# A nanobody against a DUF86 domain-containing protein, one swap at a time

The target is a DUF86 domain-containing protein: MIDKEFIKTKLFLIKSYYEELEQILSFSDSEIKEDFIKLRAIERVIQLIVDEIIDINNHIVRYHPLKLPNDFQSSFLILAENNILPESFAKKIAPVVGLRNRLVHRYEKIDLDLLLNLIRKNKDDFIEYVKHILDFIQKS

The starting nanobody, numbered sequentially along its chain: QVQLQESGGGLVQPGGSLRLSCAASGTLDDDDWMGWYRQAPGKERELVASIFGSGSIIYAESVEGRFTISRDNVKNTLYLQMNSLKPEDTAMYYCRDIWTGSWGQGTQVTVSS

Every structure and every change in binding described here is a computed prediction, not a measurement.

## CDR2 near the target's P95

The first mutant is G53->A, in the nanobody's CDR2 loop, where the glycine just grazes the target's P95. It ranks worse than the starting design, which remains the running best. The model cannot place the mutant on the target with confidence. Perhaps there is no room for a methyl group, or the loop needs a backbone shape that only glycine adopts easily.

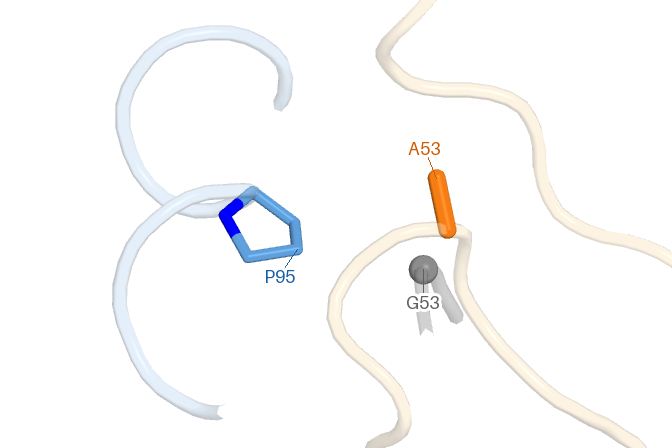
G53->A beside the target's P95, overlaid on the earlier pose, with the old side chain in gray, the new one in orange and target residues in blue. The close-ups each come from a single predicted structure, whose polar contacts are dashed; the description keeps to bonds found in a majority of the models.

G53->S puts a small polar side chain in the same spot beside P95. This mutant is less likely to bind, by the model, and its placement is also uncertain. Since alanine and serine both lose ground, the likely problem is having a side chain here at all.

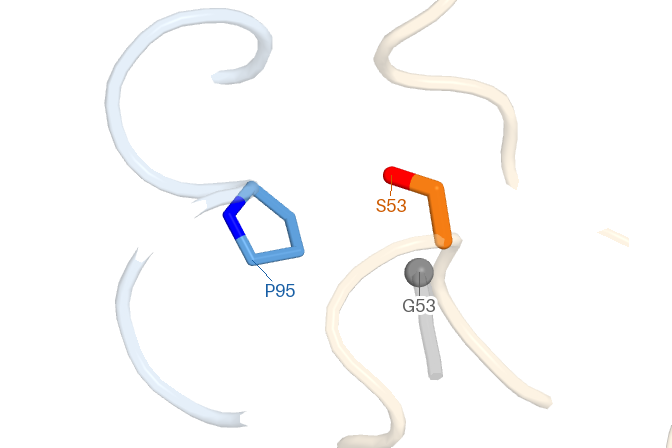
G53->S next to the target's P95, overlaid on the earlier pose.

One residue back, F52->L replaces a ring that rests against the target's P95, L99 and L118. Predicted binding is about the same, and F52 stays. The leucine keeps P95 and L118 but no longer packs against L99, suggesting that a smaller hydrophobic group can do most of the job.

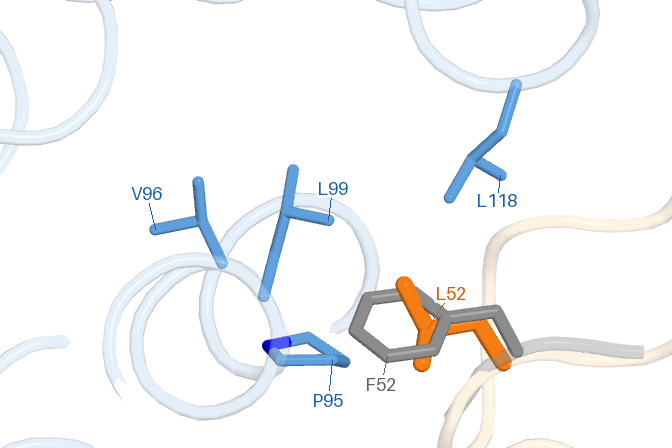
F52->L among the target's P95, V96, L99 and L118.

## Beside the target's R102 and K91

In CDR1, D32->Y removes an aspartate that forms a salt bridge with the target's R102. The result is a predicted loss, with no reliable pose to inspect. The missing charge could be responsible, but so could the bulk of the new ring, and this swap cannot separate the two.

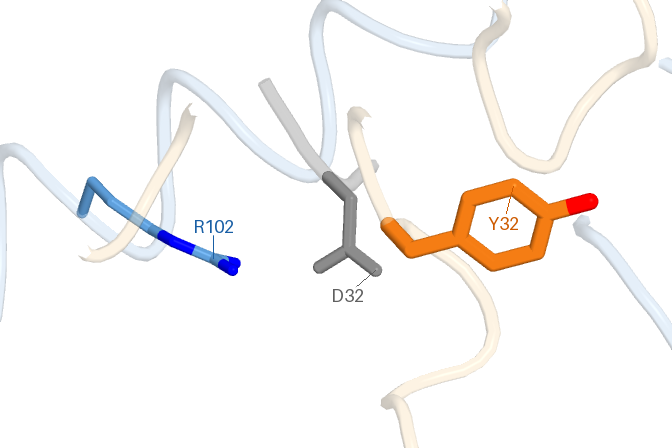
D32->Y beside the target's R102.

S54->Y enlarges a CDR2 serine that only brushes the target's K91. The mutant is a better predicted binder and becomes the running best, so Y54 carries forward. The tyrosine makes the same glancing contact with K91, which leaves the gain unexplained.

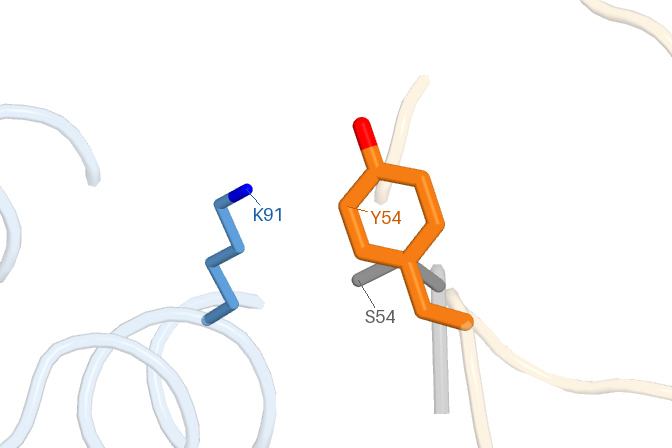
S54->Y near the target's K91.

## The leucine patch and its surroundings

W33->V shrinks a CDR1 tryptophan that lies across the target's L114, L115 and L118. The predicted loss is large, and the model finds no convincing way to dock the mutant. Valine is hydrophobic too, but it is probably too short to cover this patch of leucines.

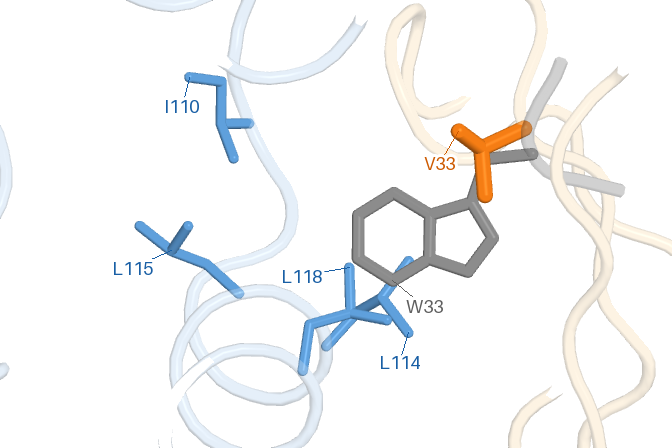
W33->V facing the target's I110, L114, L115 and L118.

F52->E puts an acid in place of the CDR2 ring that meets the target's P95, L99 and L118. It ranks far worse than the running best and has no dependable pose. Leucine is tolerated here, so the likely cost is the charge: a buried carboxylate gives up its water, and nonpolar neighbors offer nothing in return.

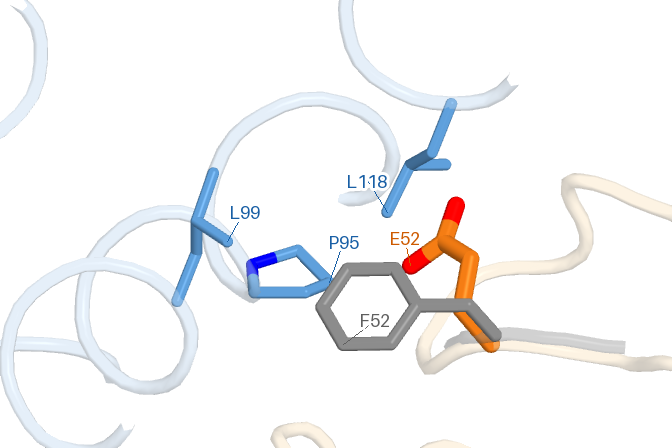
F52->E with the target's P95, L99 and L118.

D31->G strips the side chain from a CDR1 residue that, in the running best, sits against the target's G98. The ranking hardly moves, and D31 is retained. Glycine only skims the target's P95 and G98, so the aspartate's packing seems to add little in this design.

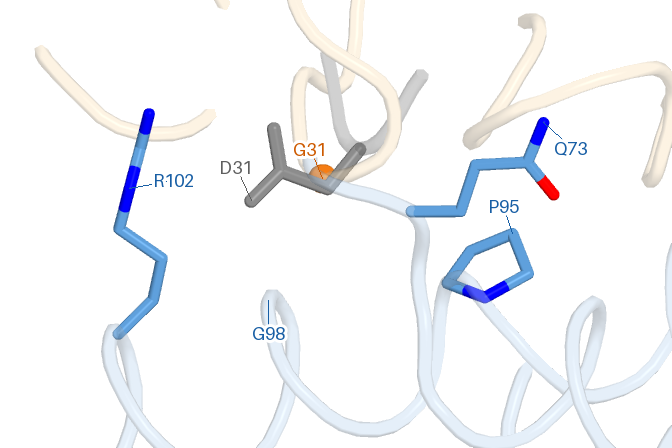
D31->G near the target's Q73, P95, G98 and R102.

W33->F sets a smaller aromatic where the tryptophan covers the target's L114, L115 and L118. By the model, it is about as likely to bind, and the running best keeps W33. Phenylalanine holds on to L114 and L118, while the nanobody's W99 picks up L115. The nanobody's I58 also trades the target's L114 for K121. Set against valine, this suggests that a broad ring is enough, with neighbors helping to fill the gap.

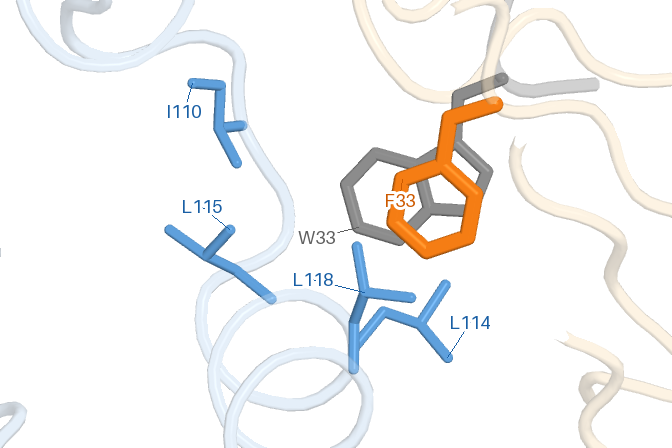
W33->F facing the target's I110, L114, L115 and L118.

S50->D adds a charge at the base of CDR2, where the serine lightly touches the target's L114. The mutant is a far poorer predicted binder, and its position on the target is unresolved. A plausible reason is that the acid ends up crowded against the leucine patch. A residue that makes little contact can still have little freedom to change.

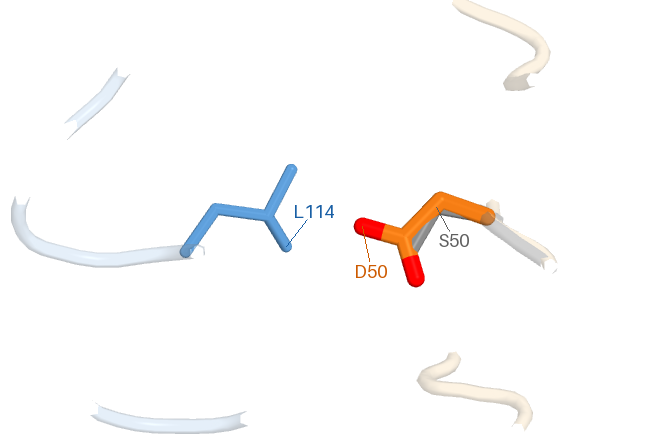
S50->D beside the target's L114, overlaid on the earlier pose.

## Around the target's N122 and Q73

S56->Y replaces a CDR2 serine that hydrogen-bonds to the target's N122. This mutant is predicted to bind far more tightly, and Y56 joins Y54 in the running best. The ring settles against the target's K92, I93, V96 and N122, and the residue now hydrogen-bonds to D125. Tyrosine probably suits this mixed surface because it buries nonpolar area beyond serine's reach while still offering a hydroxyl.

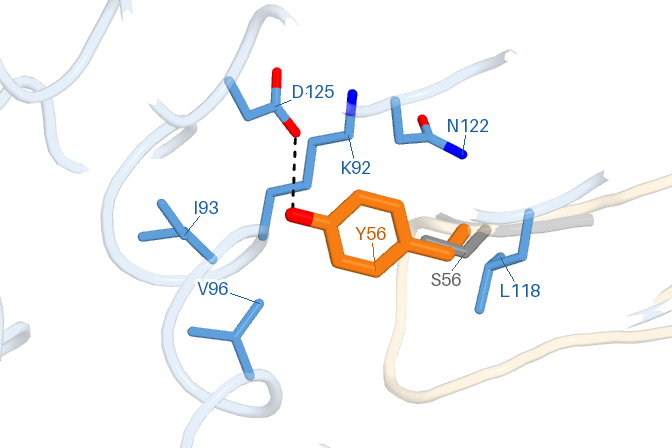
S56->Y among the target's K92, I93, V96, L118, N122 and D125.

Over in CDR1, D30->Y changes an aspartate that scarcely reaches the target's P95. It brings a predicted gain, and Y30 is carried forward. The tyrosine lies against the target's Q73, A94 and P95, while the nanobody's D32 loses its salt bridge to R102. Aromatic rings often pack well on proline, and the added surface appears to outweigh the lost charge pair.

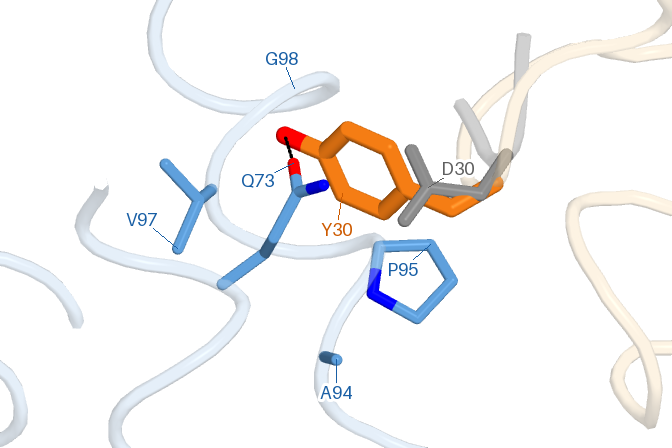
D30->Y with the target's Q73, A94, P95, V97 and G98.

Y30->H exchanges that tyrosine, with its hold on Q73, A94 and P95, for a smaller, more polar ring. The mutant ranks worse, so Y30 stays. Histidine keeps only Q73, and the salt bridge between the nanobody's D32 and the target's R102 returns. Covering A94 and P95 again seems to be worth more than that bridge.

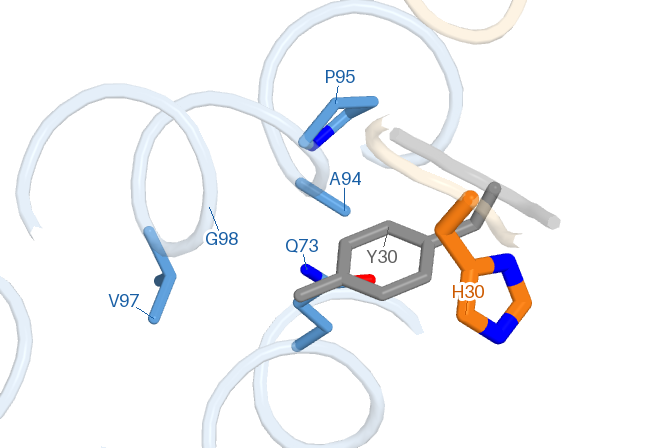
Y30->H with the target's Q73, A94, P95, V97 and G98.

## The nanobody's tryptophans and the target's R102

In CDR3, W99->L replaces a tryptophan that presses against the target's L99, R102 and I110. Binding is predicted to be weaker. The new leucine still meets the target's L99 and R102 and gains a backbone hydrogen bond to R106, but it no longer packs against I110. The nanobody's F52 and Y56 both pick up the target's V96. These additions apparently do not make up for the broad indole ring.

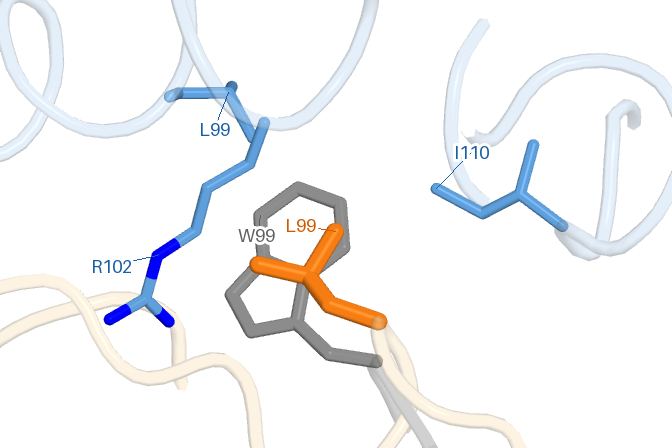
W99->L facing the target's L99, R102 and I110.

W33->E puts glutamate where the CDR1 tryptophan spans the target's L114, L115 and L118. By the model, this mutant is far less likely to bind, and no trustworthy pose emerges. The swap removes a ring and points a charge at leucines, and both probably hurt. Of the replacements at this position, only the aromatic one holds level.

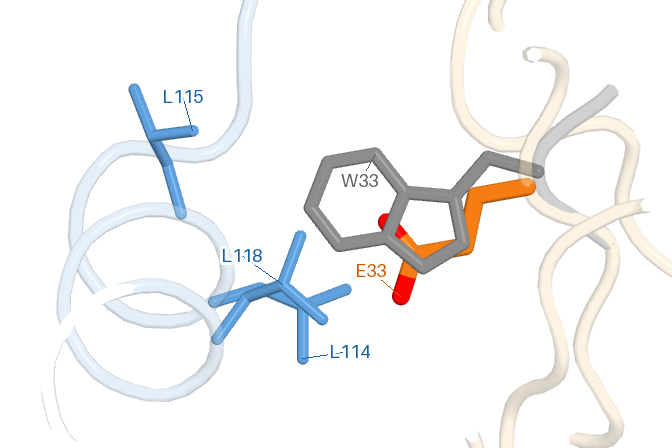
W33->E against the target's L114, L115 and L118, overlaid on the earlier pose.

W99->I brings a beta-branched side chain to the CDR3 site that contacts the target's L99, R102 and I110. It is a poorer predicted binder, and W99 remains. Isoleucine makes only faint contact with those residues and with the target's L103 and R106. Elsewhere, the nanobody's D31 packs against R102, D32 regains its salt bridge, and Y56 reaches the target's V96. Together with the leucine mutant, this suggests that the site needs tryptophan's size or flat shape as well as its hydrophobicity.

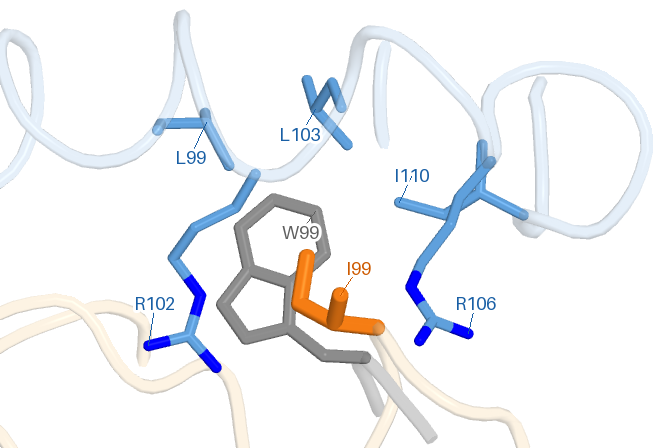
W99->I among the target's L99, R102, L103, R106 and I110.

D32->A trims a CDR1 aspartate that, in the running best, only grazes the target's R102. The mutant ranks better and becomes the running best. Alanine has no consistent contact with the target, so its own contacts do not explain the gain. One possibility is that an acid without a firm partner is a liability at the interface. The earlier loss with tyrosine could reflect its bulk, or the salt bridge that D32 still makes in that design.

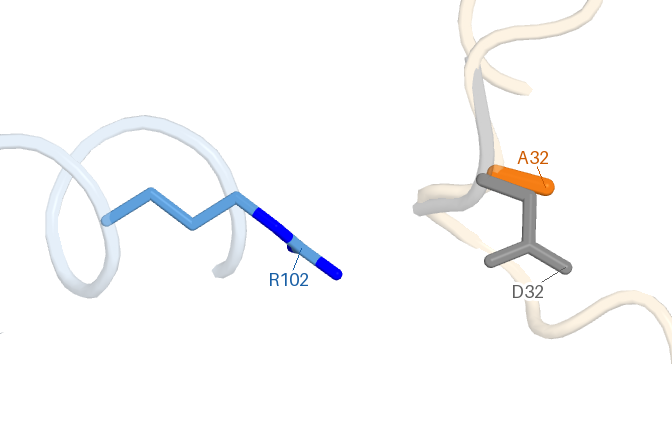
D32->A beside the target's R102.

## The whole interface

The best design overall combines D30->Y, D32->A, S54->Y and S56->Y. It ranks far better than the start, and the model is confident in its interface.

Its sequence is: QVQLQESGGGLVQPGGSLRLSCAASGTLDYDAWMGWYRQAPGKERELVASIFGYGYIIYAESVEGRFTISRDNVKNTLYLQMNSLKPEDTAMYYCRDIWTGSWGQGTQVTVSS

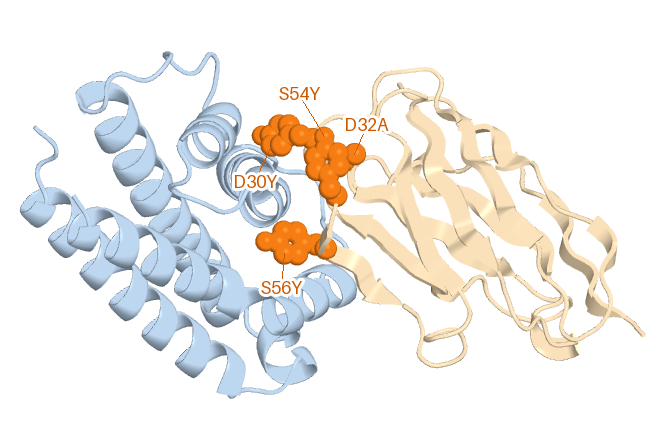
The final complex, with the target in pale blue, the nanobody in pale orange and the side chains that differ from the start as orange spheres.

## What this target wants

The predictions favor a binder that covers the target's hydrophobic helical face with large side chains. Nanobody position 33 needs an aromatic, W or F, over the leucine patch. Position 52 takes a hydrophobic residue, F or L, against the target's P95 and L118. Position 99 prefers tryptophan to leucine or isoleucine where it meets the target's L99, R102 and I110. The nanobody's I58 and I98 also lie on the leucine patch, though no swap tests them.

Around that core, the model favors tyrosines. The nanobody's Y56 gives the largest predicted gain, combining packing with a hydrogen bond to the target's D125, while Y30 covers the target's Q73, A94 and P95. Y54 and A32 help for less clear reasons, and A32 is tested only with the three new tyrosines in place. Salt bridges to the target's R102 look secondary: the nanobody's D31 makes one in the final design, but such bridges come and go without tracking the ranking.

The predictions argue against acids at nanobody positions 33, 50 and 52, a short side chain at 33, histidine in place of Y30, tyrosine at 32, and even a small side chain in place of G53.